Mutating a minibinder against SecB

The target was the preprotein translocase subunit SecB from Pasteurellaceae.

Target sequence: MSKLHPIQLEEILVEELELKIRDIKKAREEDITSEFSLKTGHSNYNSESKVLYVGVIGEINADSDNAPVYLKVKLHGVFSVGENFPSEFVNDWAEKNAPLILVPFVRENIYSLASRAKVNTIVPLFTLPSIRKV

Starting binder: QKSKKQKEGLNADNLAEAFGQFKIADPSISEVKFIFSKRKDGSYKLKVKLYDKDGELLGELEEKN

Modelled complex:
């Protein structure tokens, strides 16, 4: 028996797509050095509207002025919140869970931009690290 | 340990899982930077930096083969 989660993703809106190629030759080399940064944020939940906005920004080489390629994807999800989901927990859900839903779309947009430019930009798979020492 | 072949491909779930694990461990994390280097011979280095909403570094991790 399955039930729908009381919070549902209704819409994904791409706000910004940016691709800069500074050196196509280096961008297509097999040796790769890249920085991928991922940022999230969300609106304060308004229980009257029952809508939550969650934003995600992914950038390739944001801190590297000399990098052969720069990429940016900024998007947000519009989530509906069901009446039976406790309003006091929505912001916590938005911080912990909503990014997990949206990050795959950021990666796909990065891949799509890199493919259009025929550049070799890879966001690698990771073994999940422990953060217990932070 | 048969996960070695999957470590080099793109996988949306892997990044989402990594981000989620960081947020569970420390909910104040608002930015994660993955700094990745790979060479032709297959050697690599990965550094992960974790920041709060004010841009303060909360921690970092490093892995290489």
């Amino acid at each position: 028996m399955s039930k729908l989660h009381p919070i549902q993703l209704e819409e994904i809106l791409v706000e910004e797509l940016e691709l800069k190629i500074r050196d196509i030759k280096k961008a297509r080399e097999e040796d790769i050095t890249s920085e991928f940064s991922l940022k999230t944020g969300h609106s304060n939940y308004n229980s009257e509207s029952k809508v939550l906005y969650v934003g995600v920004i992914g950038e390739i080489n944001a801190d590297s002025d000399n990098a052969p390629v720069y990429l940016k994807v900024k998007l947000h999800g519009v989530f509906s919140v069901g009446e039976n989901f406790p309003s006091e927990f929505v912001n916590d859900w938005a911080e912990k869970n909503a990014p997990l839903i949206l990050v795959p779309f950021v990666r796909e947009n990065i891949y799509s931009l890199a493919s259009r430019a025929k550049v070799n930009t890879i966001v690698p798979l990771f073994t999940l690290p422990s953060i217990r020492k932070v | 340990q048969k996960s070695k072949k999957q470590k080099e491909g793109l996988n949306a779930d892997n990044l989402a899982e990594a981000f989620g694990q960081f947020k569970i461990a420390d909910p104040s994390i608002s930015e994660v930077k993955f700094i990745f280097s790979k060479r032709k011979d297959g050697s690599y280095k990965l550094k992960v930096k974790l920041y709060d909403k004010d841009g303060e570094l909360l921690g970092e991790l490093e892995e290489k083969n």

All structures and binding effects here are model predictions, and experiments might show otherwise.

Variant 1. The predicted interface for L15F with E31F was worse than that of the starting design, which remained the current lead. Binder L15 had packed against target F36, V123 and F126, and binder E31 against target K39. The variant had no reliable pose, so its contacts could not show which mutation was responsible.

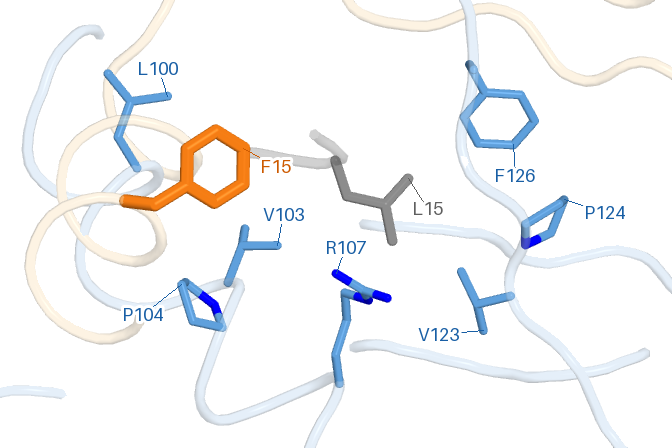
L15F, overlaid on the earlier pose near target V123 and F126, with the old side chain gray, the new one orange and target residues blue. These views use one predicted model apiece and draw its polar contacts as dashes; the text follows the consensus of the predictions, so the two can differ.

Variant 2. N11K with S37D brought essentially no change in predicted binding and was set aside. In the binder's loop, N11 had rested on target L125, whereas lysine only grazed F126 and T127. Aspartate at strand position 37 preserved serine's hydrogen bond to target T33.

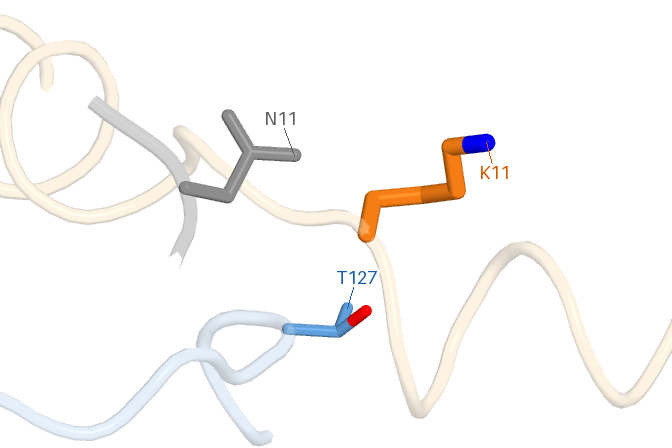
N11K beside target T127, with the old binder overlaid on the new pose.

Variant 3. Compared with the current lead, A16F with I24Q ranked far higher for predicted binding and replaced it. On the binder's helix, A16 had touched target L100 and V103; phenylalanine reached F36, L38, V103 and R107 as the pose shifted. Q24 merely brushed target L100, where isoleucine had made no steady contact. The ring probably filled hydrophobic space that a methyl group could not, although neither mutation was tested alone.

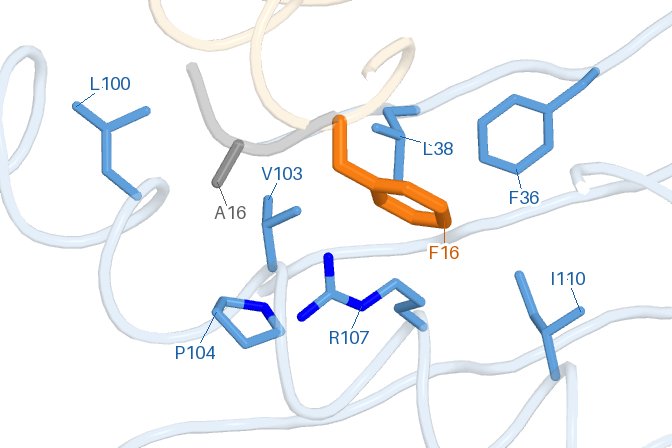
A16F among target F36, L38, V103 and R107.

Variant 4. F36L with Y44W seemed neutral for predicted binding and was not kept. Binder L36 retained the backbone hydrogen bonding to target S34 and traded packing on T33 and E35 for V123 and F126. Binder W44 lost tyrosine's hydrogen bond to target D31, still packed on D31 and F126, and added P124. These exchanges may have balanced out.

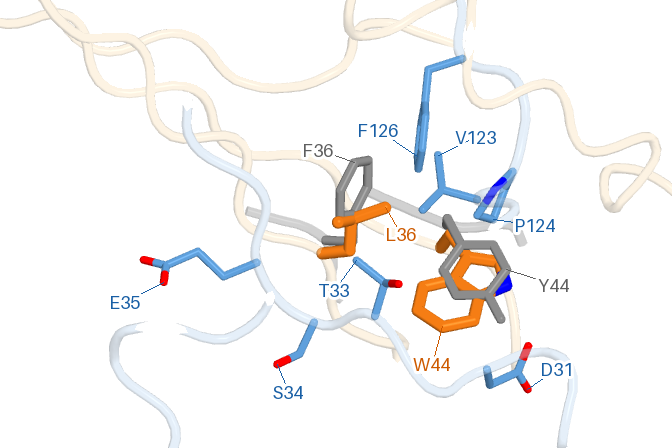
F36L and Y44W near target D31, S34, V123, P124 and F126.

Variant 5. With S30L and N65R, predicted binding came out weaker than for the current lead. Binder position 30 kept its backbone hydrogen bonding to target T40, and terminal position 65 had no steady contact in either form. The pose shifted, however, and binder K33 and F36 lost some packing along the target's strand, which may account for the decline.

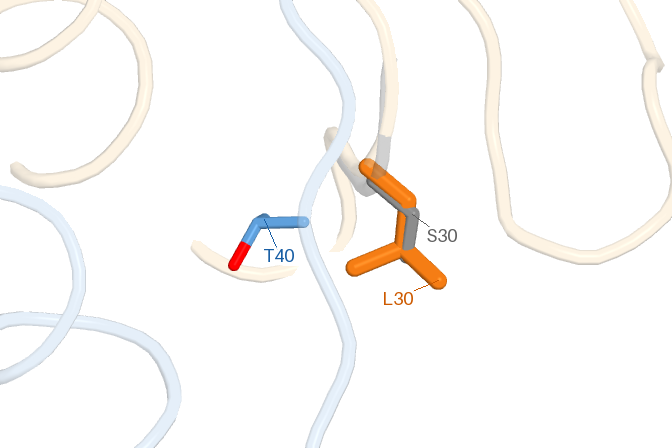
S30L beside target T40.

Variant 6. Given S3T and F19H, the binder was predicted to bind far worse, and no dependable pose emerged. Binder S3 had made no steady contact, whereas F19 on the helix had packed against target L38, T40 and V103. Placing a smaller, polar ring on that largely nonpolar surface was the likelier cause.

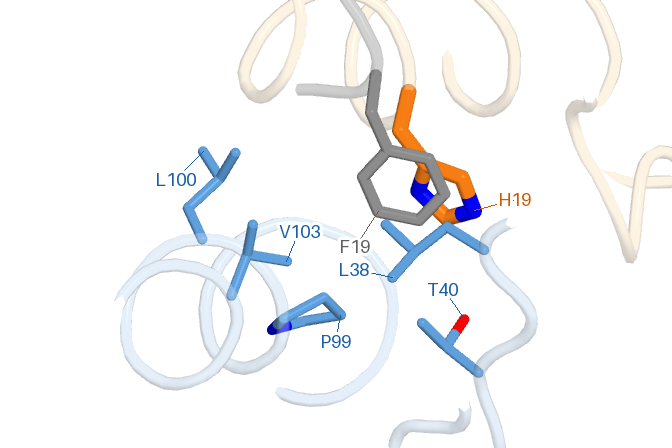
F19H near target L38, T40 and V103.

Variant 7. The modelled interface for E8D with S43R was about as good as that of the current lead, which stayed. Neither original binder residue had steadily contacted the target. D8 only skimmed target L125 and R43 remained unengaged, consistent with both lying outside the main interface.

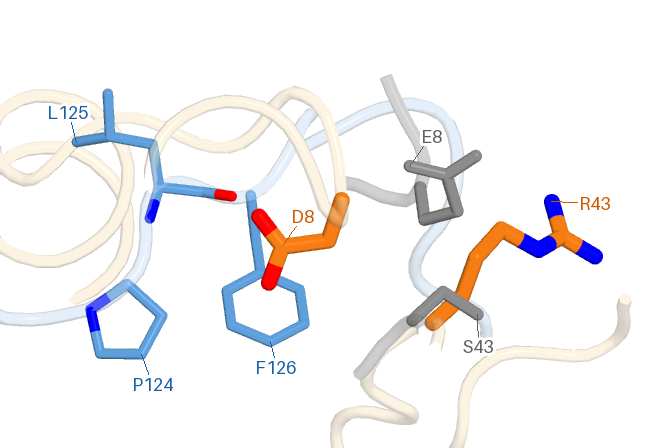
E8D and S43R with target P124, L125 and F126, the old binder overlaid on the new pose.

Variant 8. K5V with N14D was a predicted improvement and became the current lead. Binder N14, just before the helix, had no steady contact in the previous lead, but the negatively charged aspartate formed a salt bridge with target R107. Binder K23 also gained packing on target L100. Position 5 stayed unengaged, so the new charge pair was the more plausible source of the gain.

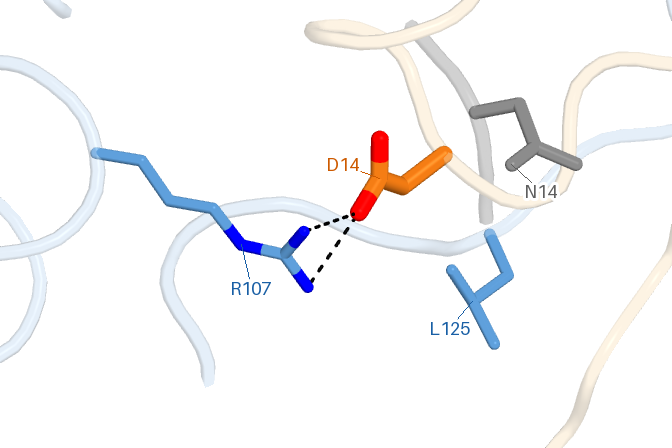
N14D near target R107 and L125.

Variant 9. Set against the current lead, D13K with P27S ranked lower for predicted binding. Binder D13 had lightly touched target L125 and F126, and lysine gained a backbone hydrogen bond with F126. S27 packed on target K96, as proline had. These contacts did not explain the decline, though binder K23, F36 and Y44 each lost some packing.

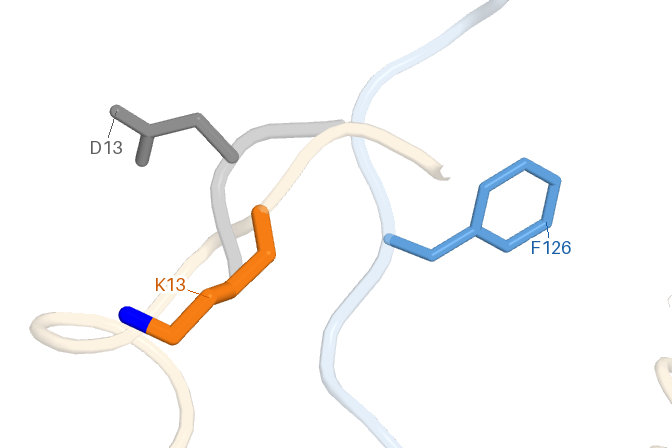
D13K beside target F126.

Variant 10. K23R with E31D appeared to hurt predicted binding greatly. On the binder's helix, R23 kept lysine's hydrogen bond to the backbone of target E95 but lost its packing on L100, as did neighboring Q24. Binder D31 still packed on target K39 and added a hydrogen bond to the T40 backbone. Both mutations conserved charge, and the contacts did not readily explain so large a drop.

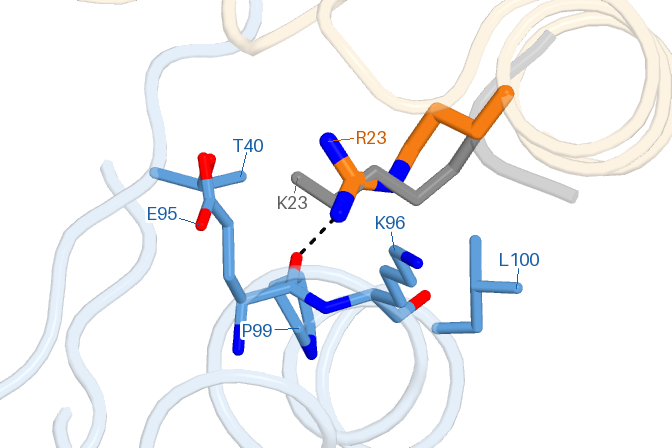
K23R near target E95, K96 and L100.

Variant 11. With F16V and K23N, computed binding came out far weaker than for the current lead. Binder F16 had contacted target F36, L38, V103, R107, I110 and V123; valine reached only V103 and P104, and the pose shifted. Binder N23 lost the hydrogen bond to target E95 and the packing on L100. As in variant 3, the result suggested that position 16 benefited from a large ring, though N23 may have contributed to the loss.

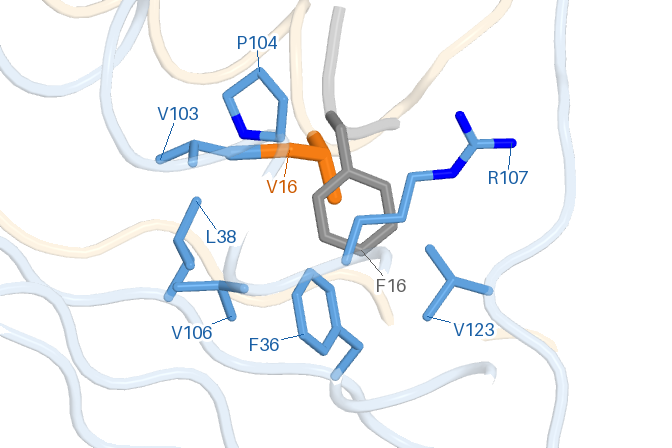
F16V among target F36, L38, V103, P104 and R107.

Variant 12. Once given A25L and E62Q, the binder was expected to bind worse. Its helix position 25 made no steady contact before or after, and strand position 62 continued to graze target P129. Binder Y44 lost its hydrogen bond and packing with target D31, but the mutated sites themselves offered no explanation.

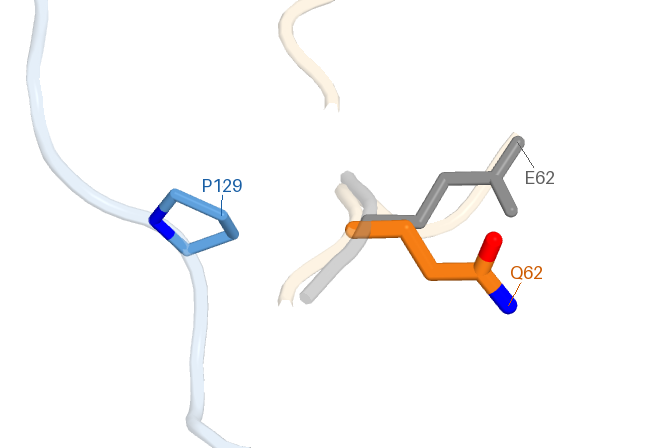
E62Q beside target P129.

Variant 13. The predicted interface for L15F with K64F was poorer than that of the current lead. Binder F15 kept leucine's contacts with target F36 and V123 and exchanged L128 for F126. Binder F64 reached target R132, where lysine had been unengaged. Both variants carrying F15 had fared worse, suggesting that leucine fitted this site better, although each included a second mutation.

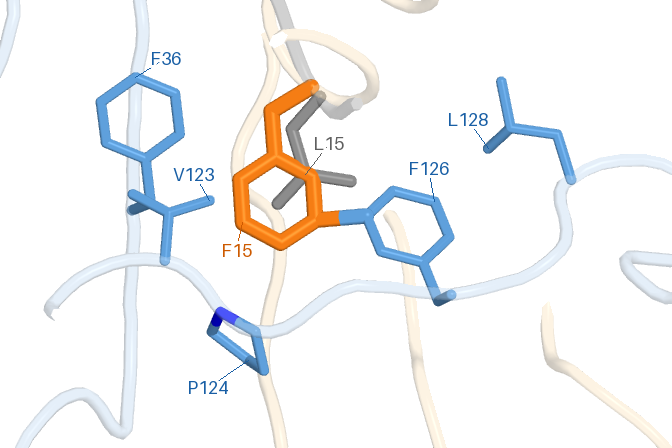
L15F among target F36, V123, F126 and L128.

Variant 14. D14H with E31K was a predicted regression from the current lead. Binder H14 gave up the salt bridge to target R107 and packed on F126 and L128; the pose shifted, and binder D13 paired with R107 instead. Binder K31 still packed on target K39, but now placed like charges together. Either the rearranged salt bridge or that repulsion could have been costly.

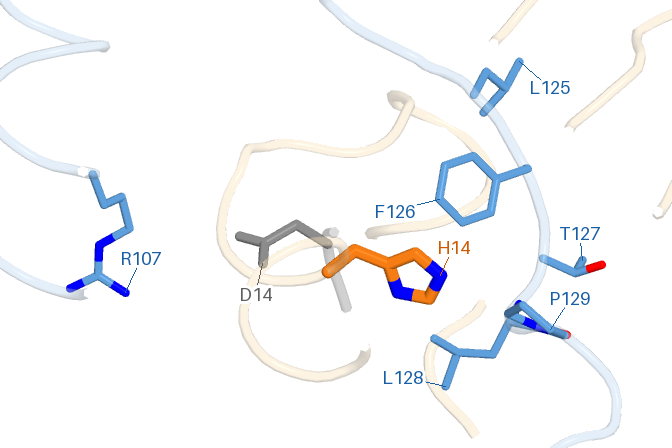
D14H near target R107, F126 and L128.

Variant 15. Judged against the current lead, K23I with E63P ranked about equally for predicted binding and was not adopted. Binder I23 exchanged lysine's contacts with target E95 and L100 for packing on K96, whose backbone gained a hydrogen bond from binder Q24. Binder P63 packed on target L128, where glutamate had only brushed T127 and P129. Lysine's contacts thus seemed replaceable, and their loss alone was unlikely to explain variants 10 and 11.

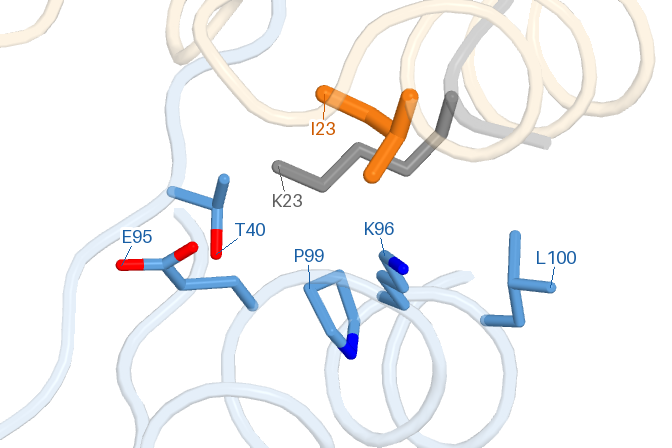
K23I near target E95, K96 and L100.

Variant 16. F36L with Y44N seemed to help predicted binding and became the current lead. Binder L36 kept its backbone bonding and packing with target S34, left T33, E35 and F126, and reached P124. Binder N44 retained packing on target F126 but lost tyrosine's contacts with D31. F36L had been neutral alongside W44 in an earlier lead, so a smaller residue at 44 may have helped, though the contacts did not show why.

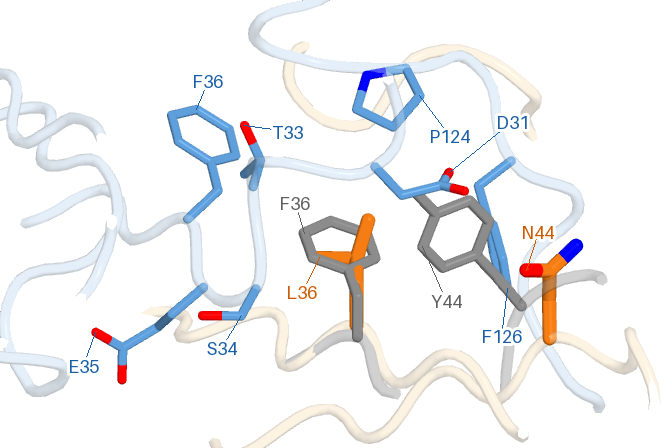
F36L and Y44N near target D31, S34, P124 and F126.

Variant 16 was the best design overall, with a confidently modelled interface and far better predicted binding than the start. It carried K5V, N14D, A16F, I24Q, F36L and Y44N.

Final binder: QKSKVQKEGLNADDLFEAFGQFKQADPSISEVKFILSKRKDGSNKLKVKLYDKDGELLGELEEKN

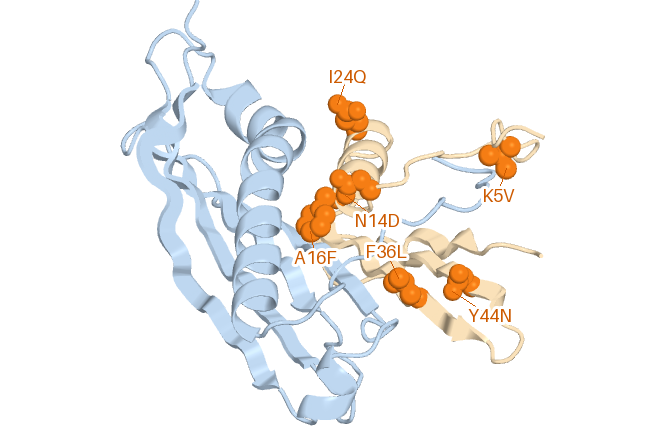
The final complex, with the target pale blue, the binder pale orange and side chains that differ from the start as orange spheres.

For this target, the predictions favored a binder helix with three hydrophobic anchors: leucine at 15 against target F36 and V123, phenylalanine at 16 among F36, L38, V103 and I110, and phenylalanine at 19 against L38, T40 and V103. They also favored aspartate at 14, paired with target R107.

Alongside the helix, binder positions 30, 32, 34 and 36 paired through their backbones with target T40, L38, F36 and S34. The preferred strand kept glutamate at 31 beside target K39 and lysine at 33 near target E35 and D63. Leucine at 36 was favored together with asparagine at 44, while position 23 accommodated lysine or isoleucine.

The changes to avoid, each seen only in paired mutations, were a small residue at 16, a polar ring at 19, an aromatic ring at 15, histidine at 14, arginine or asparagine at 23, and phenylalanine, aspartate or lysine at 31.